# Fitting a nanobody to a PepSY-type domain

How does a binder hold a surface that mixes greasy side chains, exposed backbone and charged groups? Hydrophobic groups favor burial, while polar groups need new partners for any water they give up. Here a nanobody faces that problem on a peptidase propeptide and YPEB domain-containing protein from Gammaproteobacteria.

Target sequence: MIRKALTIFTLLFLFQAPNALAHGGGHGPIDEGQARALAADVTHQFADSDPGLGFGTLAASWKEIDPEAVKMHVKGAGYYIVSLENKTEGKTLYILMSATGSVFDANFTGEFPKVK

Starting nanobody: QVQLQESGGGLVQAGGSLTLSCAVSGLTGIPDAEGWFRQAPGKEREFVAAIALMIDKTYYTDSVKGRFTISRDNAKNTVFLQMNSLKPEDTAVYYCAAALKIQVWEISRPDKYDYWGQGTQVTVSS

Predicted structure:
């Protein structure tokens, strides 16, 4: 069982390769499910290293966000804002991304003044 | 064929102003970012400014904040760098660049930009 699980884990790594998105035409729209998945992945990365957005490296509890706590906050013209509620920290992170899956900002207020 | 063409460089006295332009042609879609880098003799190419086109958000290196302004004319596919209060330390070749896909923590990294202009010289005399 464990050796078969390792084989499955290896195949999952291949499916998560960033090159699949690059081969997909480079700028195709993502749907809301993909936007939530990207936000969760990016939040996990923000707990590993400081993204330079003014809040430093996130606490390790941000790696443990319940998938049901990852919500579409705003679906705008050409962009998404995804919210991630962290009950451990008592905070909600808001991630601003393009409709093609590029993250441009994040904060704890959900307000992005330059968004059209 | 994608082309980025800079113009507006030249010789200017310290304290003066210049506006650089970069006409972008041949792209089939809207890039995530367009920006300006500069390279002084014997130095590495360094980030100056960028704009994230879909959300109209601008980014600047610390040494140019308050003096330089990046902007874009979407109808002309032209990005501008307004440079005010120029200093001899701003002397460099200025390159415009475009990134088809880029994340915000990568905005200052030249290796993340796909297309580059040939550069325009800016010389600030003391």
């Amino acid at each position: 069982m464990i050796r078969k699980a390792l084989t499955i884990f290896t195949l999952l790594f291949l499916f998560q390769a960033p090159n699949a998105l690059a081969h997909g035409g480079g700028h195709g729209p993502i749907d809301e499910g993909q936007a939530r998945a990207l936000a969760a992945d990016v939040t996990h990365q923000f707990a590993d290293s400081d993204p330079g957005l003014g809040f430093g490296t996130l606490a390790a509890s941000w790696k443990e966000i319940d998938p049901e706590a990852v919500k579409m906050h705003v679906k705008g013209a050409g962009y998404y804002i995804v919210s991630l509620e962290n009950k451990t920290e008592g905070k909600t992170l808001y991630i601003l991304m393009s409709a093609t899956g590029s993250v441009f900002d994040a904060n704890f207020t959900g307000e992005f003044p330059k968004v059209k | 064929q994608v082309q980025l063409q800079e113009s507006g460089g030249g010789l200017v006295q310290a304290g003066g102003s210049l506006t650089l332009s970069c006409a972008v042609s041949g792209l089939t879609g809207i890039p995530d970012a367009e920006g300006w880098f500069r390279q002084a003799p014997g130095k590495e190419r360094e980030f100056v400014a960028a704009i994230a086109l879909m959300i109209d958000k601008t980014y600047y290196t610390d040494s140019v904040k308050g003096r330089f302004t990046i902007s874009r004319d979407n109808a002309k596919n032209t990005v501008f760098l307004q440079m005010n209060s120029l200093k001899p330390e701003d002397t460099a070749v200025y390159y415009c660049a475009a990134a088809l896909k880029i994340q915000v923590w990568e905005i200052s990294r030249p290796d993340k930009y796909d297309y580059w202009g040939q550069g325009t010289q800016v010389t600030v005399s003391s």

Every structure and effect on binding described here comes from computation, not experiment. Numbering runs sequentially along each chain and follows no antibody scheme.

At the start, binder D32 in CDR1 and A52 and I55 in CDR2 touch target F104. In CDR3, binder V104 pairs its backbone with target V103, while binder W105 lies against target V42, F46, P51 and V103.

## 1. I102V

From what the model says, I102V likely enhances binding. This CDR3 residue only grazes the target before and after, so its own contacts do not explain the gain. Elsewhere, binder M54 gains a backbone hydrogen bond with target K116, while binder I55, K57 and Y59 lose interactions with target L96, D105 and the F104 backbone, respectively. This variant becomes the working design.

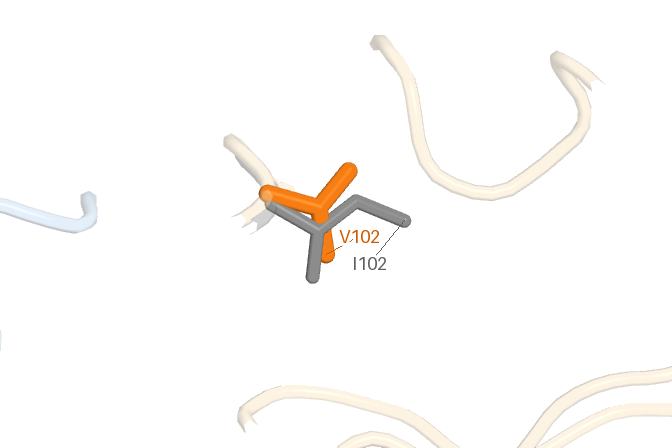
I102V, with the old side chain gray and the new one orange; target residues, blue in other close-ups, are too distant to draw. Each close-up shows one of several predicted models, with close polar atoms joined by dashes; the description keeps to bonds found in a majority of the models.

## 2. K101E

The predicted outcome for K101E, compared with the working design, is a wash. Reversing this CDR3 charge trades a hydrogen bond to the backbone of target T100 for contact with target G26. Binder M54 and D56 also lose interactions with target K116. The swap is set aside.

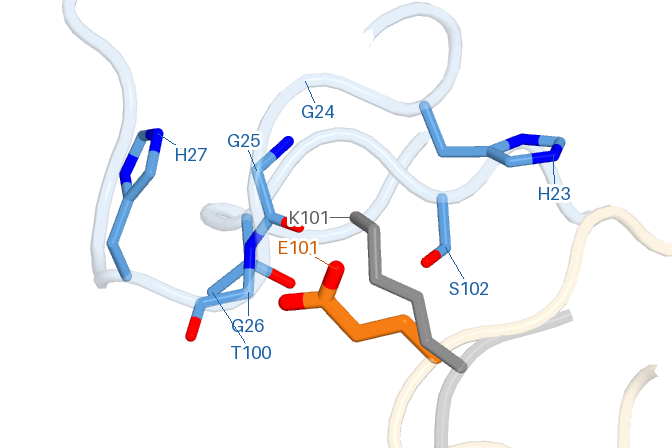
K101E beside target G26, H27, T100 and S102.

## 3. M54Y

The computed outcome of M54Y is a loss of binding. In CDR2, methionine touches target Y79, S98 and F104, and its backbone bonds to target K116. Tyrosine keeps only S98 and F104, suggesting that a rigid ring fits here less well than a flexible chain. Methionine stays.

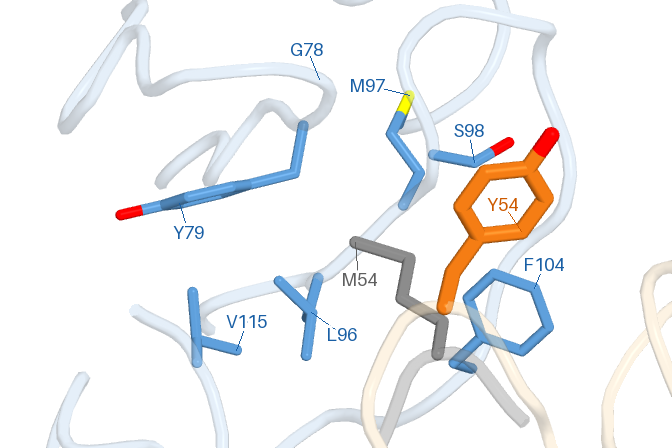
M54Y among target Y79, S98, F104 and V115.

## 4. V102Y

The predicted affinity with V102Y trails that of the working design. Tyrosine rests against target F104, which valine only brushes, and binder K57 regains its salt bridge with target D105. These added contacts do not explain the loss. Valine stays.

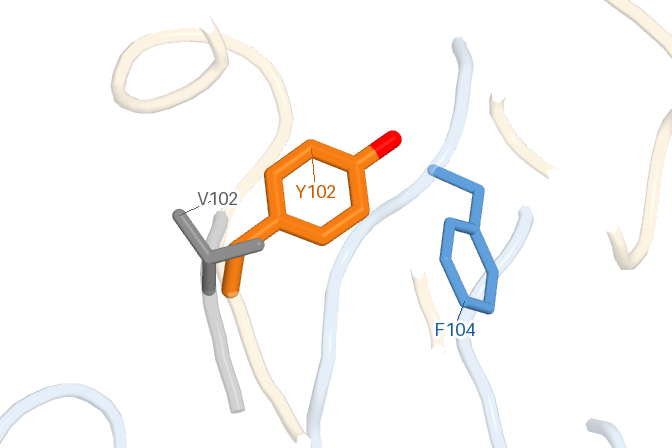
V102Y beside target F104.

## 5. Y59T

With Y59T, the modelled hold on the target is neither tighter nor looser. The CDR2 tyrosine only skims target F104, and threonine makes no lasting contact, so the ring appears dispensable. Binder M54 and D56 lose contact with target Y79 and K116, respectively, at no evident cost. The working design is unchanged.

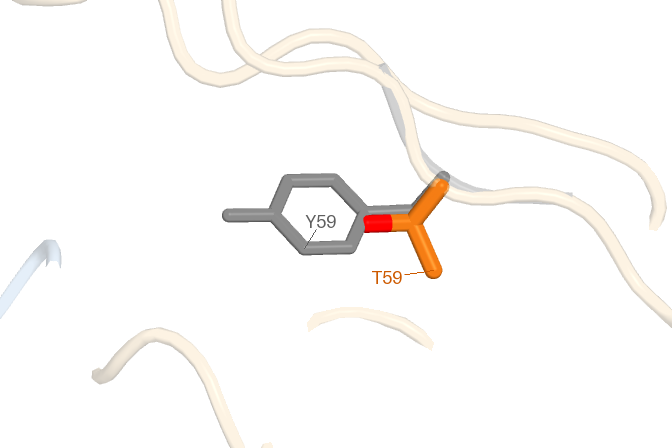
Y59T, with the old binder laid onto the new pose and no target residue near enough to draw.

## 6. M54G and K101A

Together, M54G and K101A yield a binder predicted to grip far less firmly than the working design. Glycine gives up all of methionine's contacts, and alanine loses the hydrogen bond to target T100. The pose shifts, restoring some starting CDR2 contacts. Removing methionine's hydrophobic bulk is a plausible cause, but the swaps are not separated here. Neither is kept.

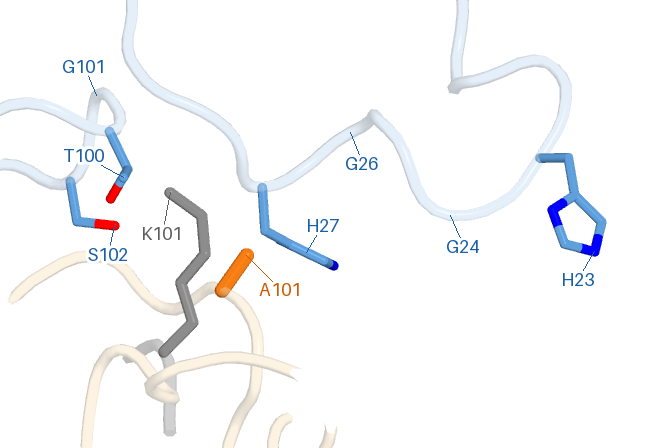
K101A near target H27, T100 and S102.

## 7. I55R and Y59K

According to the model, I55R with Y59K likely diminishes binding. Arginine leaves isoleucine's contact with target F104 to reach target L96 and V115, form a salt bridge with D105 and bond to the P113 backbone. The new lysine finds no stable partner, and binder D56 loses target K116. Stripping water from a charge may cost more than the new bonds repay. Both swaps are dropped.

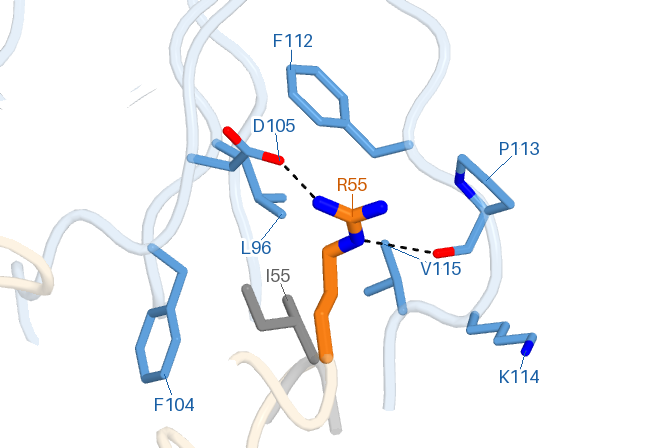
I55R among target L96, F104, D105, P113 and V115.

## 8. V102L

Against the working design, V102L is a predicted wash. Leucine, like valine, only grazes the target. Since leucine is as large as the original isoleucine, size alone seems not to govern this position. Valine stays.

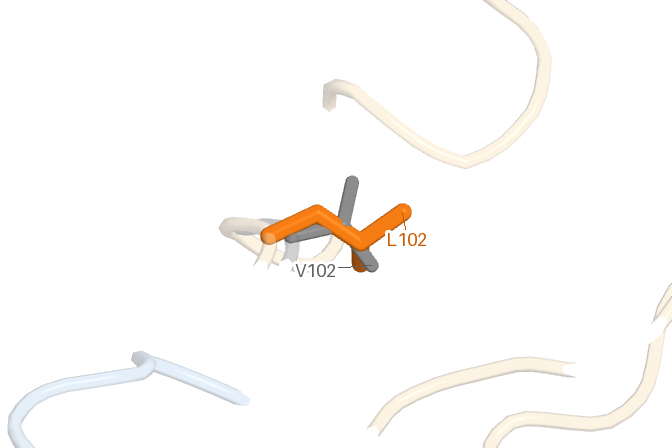
V102L, with no target residue near enough to draw.

## 9. K101E and Q103N

The expected outcome of K101E with Q103N is a gain in binding. Glutamate replaces lysine's bond to the target T100 backbone with its own hydrogen bond to T100, and touches target H27. The shorter asparagine keeps glutamine's bond to the target V103 backbone but releases target G101 and S102.

K101E alone makes no real difference, so the gain appears to need Q103N, either by itself or in partnership. Both swaps enter the working design.

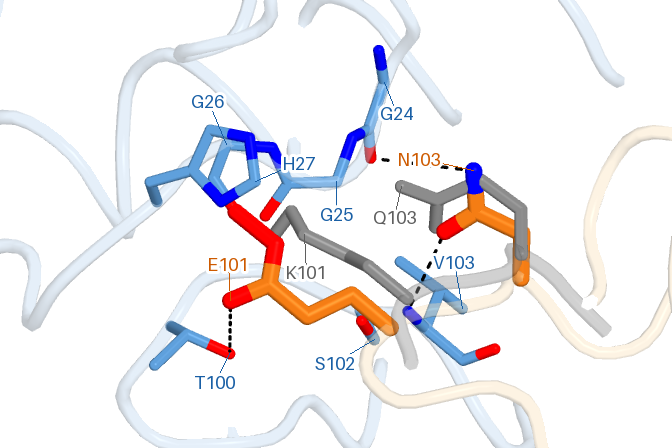
K101E and Q103N beside target H27, T100, S102 and V103.

## 10. N103E and V104I

The computed affinity with N103E and V104I falls far below that of the working design. Both CDR3 residues keep their hydrogen bonds to target V103, and glutamate adds contact with target S102. However, neighboring binder W105 loses target V42 and P51. The larger side chains may displace the tryptophan, though neither can be singled out. Both are dropped.

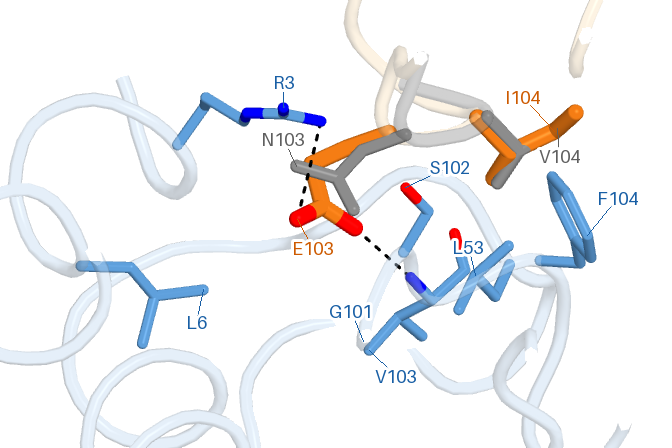
N103E and V104I near target L53, S102, V103 and F104.

## 11. D32Q and V104T

With D32Q and V104T, the predicted hold is much looser. Glutamine preserves aspartate's contacts with target S102 and F104. Threonine preserves valine's and adds target L53 and a bond to the target F104 backbone. Elsewhere, binder D56 gains a salt bridge with target K114, and binder M54 loses target V115. These contacts do not readily explain so large a loss. Neither swap is kept.

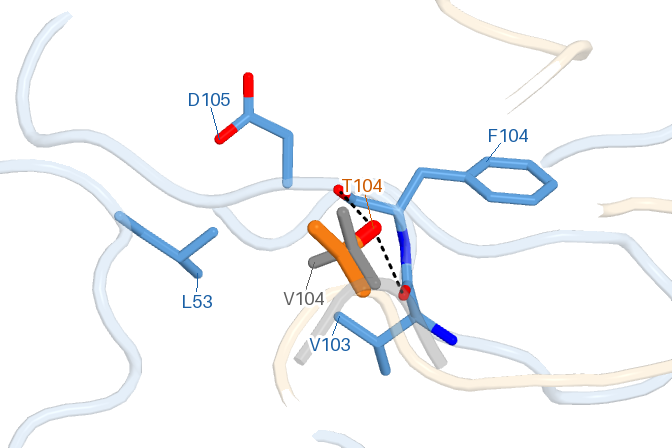
V104T beside target L53, V103, F104 and D105.

## 12. A52L

A52L yields a binder expected to grip more firmly than the working design. By now this CDR2 alanine has no persistent target contact, whereas leucine reaches target F104, probably filling space beside the ring. Binder V104 also gains target L53, while binder W105 loses target P51. The swap joins the working design.

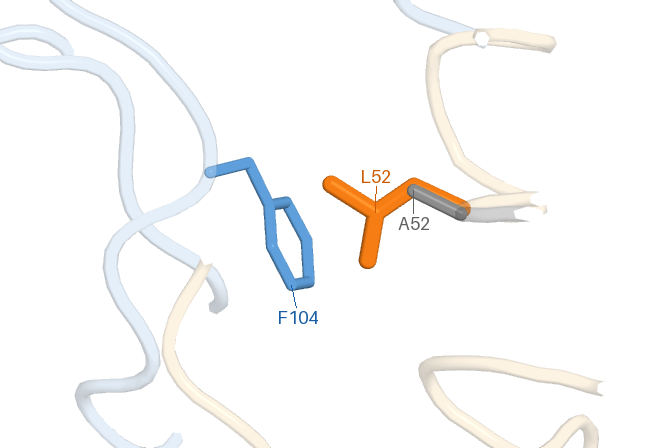
A52L beside target F104.

## 13. D32M

The model suggests that D32M diminishes binding. Methionine touches target S98, S102 and F104 but loses aspartate's hydrogen bond to S102, and binder M54 loses target Y79. New CDR3 bonds to target S102 apparently do not compensate, so a short polar group may suit this spot better. Aspartate stays.

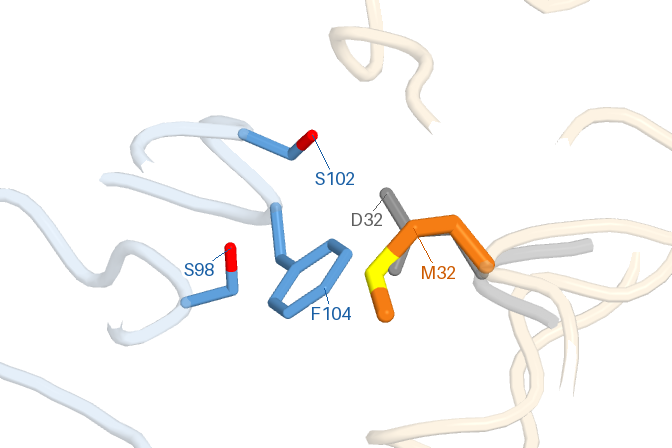
D32M beside target S98, S102 and F104.

## 14. I55K

Relative to the working design, I55K is a predicted loss. Lysine keeps target F104, trades target V115 for L96 and forms a salt bridge with target D105. Binder M54, however, loses its backbone bond to target K116. As in the arginine variant, pairing charges here seems not to repay the cost of accommodating them. Isoleucine stays.

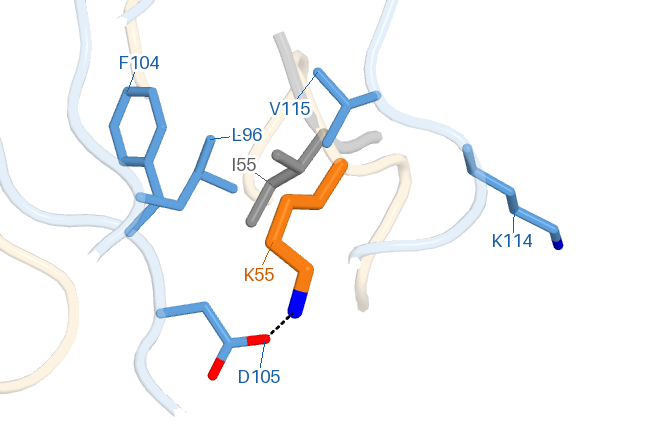
I55K among target L96, F104, D105 and V115.

## 15. M54D and D56W

The modelled outcome of M54D with D56W is a large loss of binding. Aspartate at binder position 54 retains target F104 but loses Y79, V115 and the backbone bond to K116. Tryptophan, like the residue it replaces, only brushes target K114. A charge in methionine's hydrophobic niche is the likelier cause, although it is not tested alone. Both swaps are dropped.

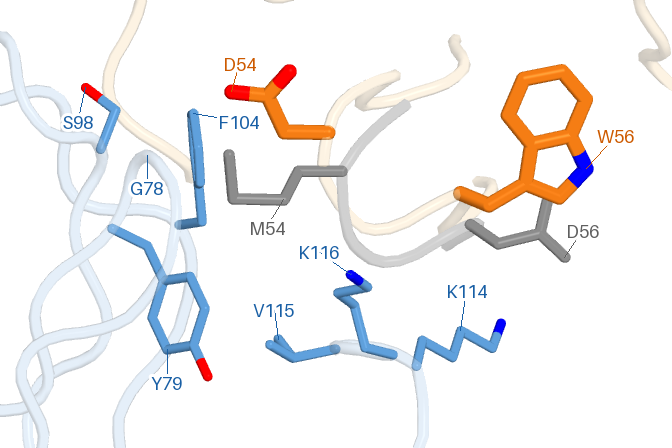
M54D and D56W near target Y79, F104, K114, V115 and K116.

## 16. I55M and V104F

The predicted affinity with I55M and V104F roughly equals that of the working design. Methionine trades target F104 and V115 for L96 and D105. The binder's new phenylalanine keeps valine's contacts and spreads onto target F46, P51 and V103. The swaps may offset each other, or each may be neutral. Neither is carried forward.

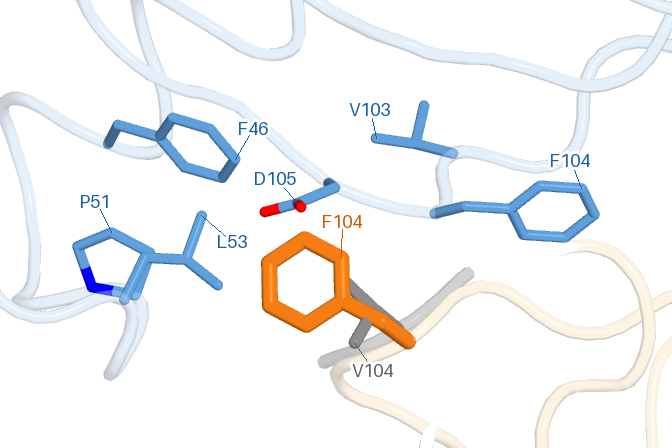
Binder swap V104F among target F46, P51, L53, V103 and F104.

## 17. D32L and E101S

With D32L and E101S, the computed hold is looser. Leucine touches target S98 and F104 but cannot make aspartate's bond to S102. Serine bonds to target S102, giving up glutamate's links to G26, H27 and T100. As with D32M, binder M54 loses target Y79, though either swap could contribute here. Both are dropped.

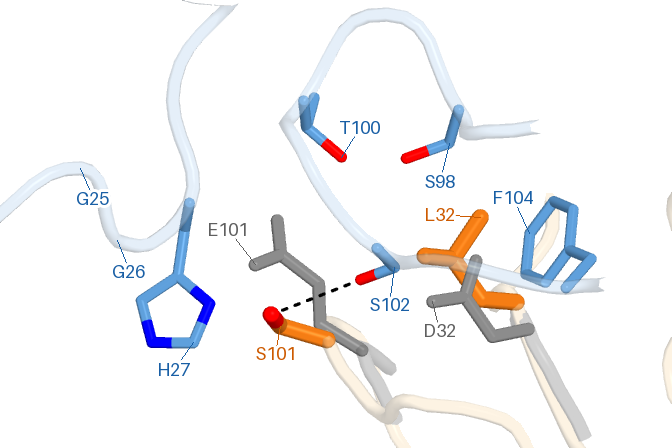
E101S and D32L near target G26, H27, T100, S102 and F104.

## 18. I55E

I55E yields a binder predicted to grip about as firmly as the working design. Glutamate leaves target F104, keeps V115 and reaches L96 and the like-charged D105. Binder K57 gains a salt bridge with target D105, which may offset the repulsion. Isoleucine stays.

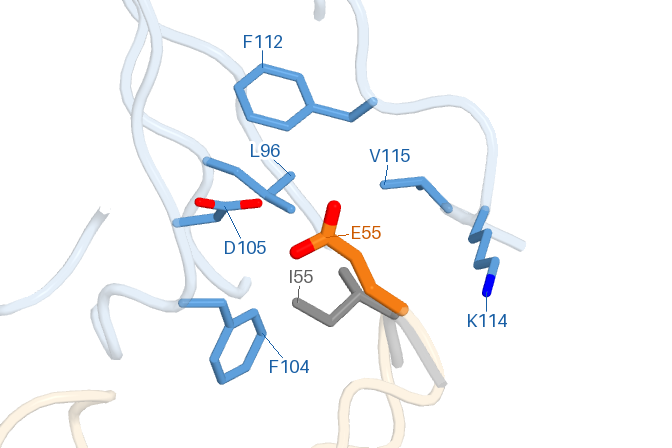
I55E among target L96, F104, D105 and V115.

## What this target wants from a binder

The best design is variant 12, carrying A52L, K101E, I102V and Q103N. It is predicted to bind far better than the starting nanobody, and its interface is modelled with confidence.

Final sequence: QVQLQESGGGLVQAGGSLTLSCAVSGLTGIPDAEGWFRQAPGKEREFVAAILLMIDKTYYTDSVKGRFTISRDNAKNTVFLQMNSLKPEDTAVYYCAAALEVNVWEISRPDKYDYWGQGTQVTVSS

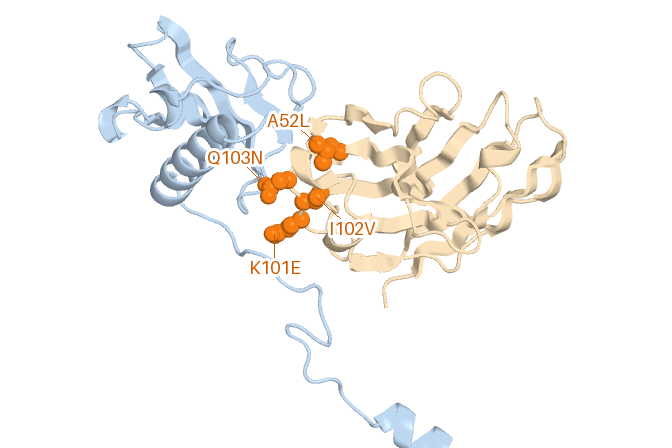
The final complex, with the target pale blue, the binder pale orange and side chains that differ from the start as orange spheres.

The predictions favor hydrophobic side chains around target F104, supplied by binder L52, M54, I55 and V104, with binder W105 covering target V42 and F46. Flexible M54 appears especially valuable, since every variant replacing it fares worse. The favored polar groups are binder D32 for target S102, and binder E101 with N103 for target H27, T100 and the V103 backbone. Binder position 102 does best with valine or leucine.

The predictions argue against tyrosine at binder position 54 or 102, a hydrophobic residue at 32, and a positive charge at 55, where glutamate is tolerated. Swaps at binder position 104 call for caution, although all come paired with other changes. Extra contacts or salt bridges alone are a poor guide to predicted binding at this site.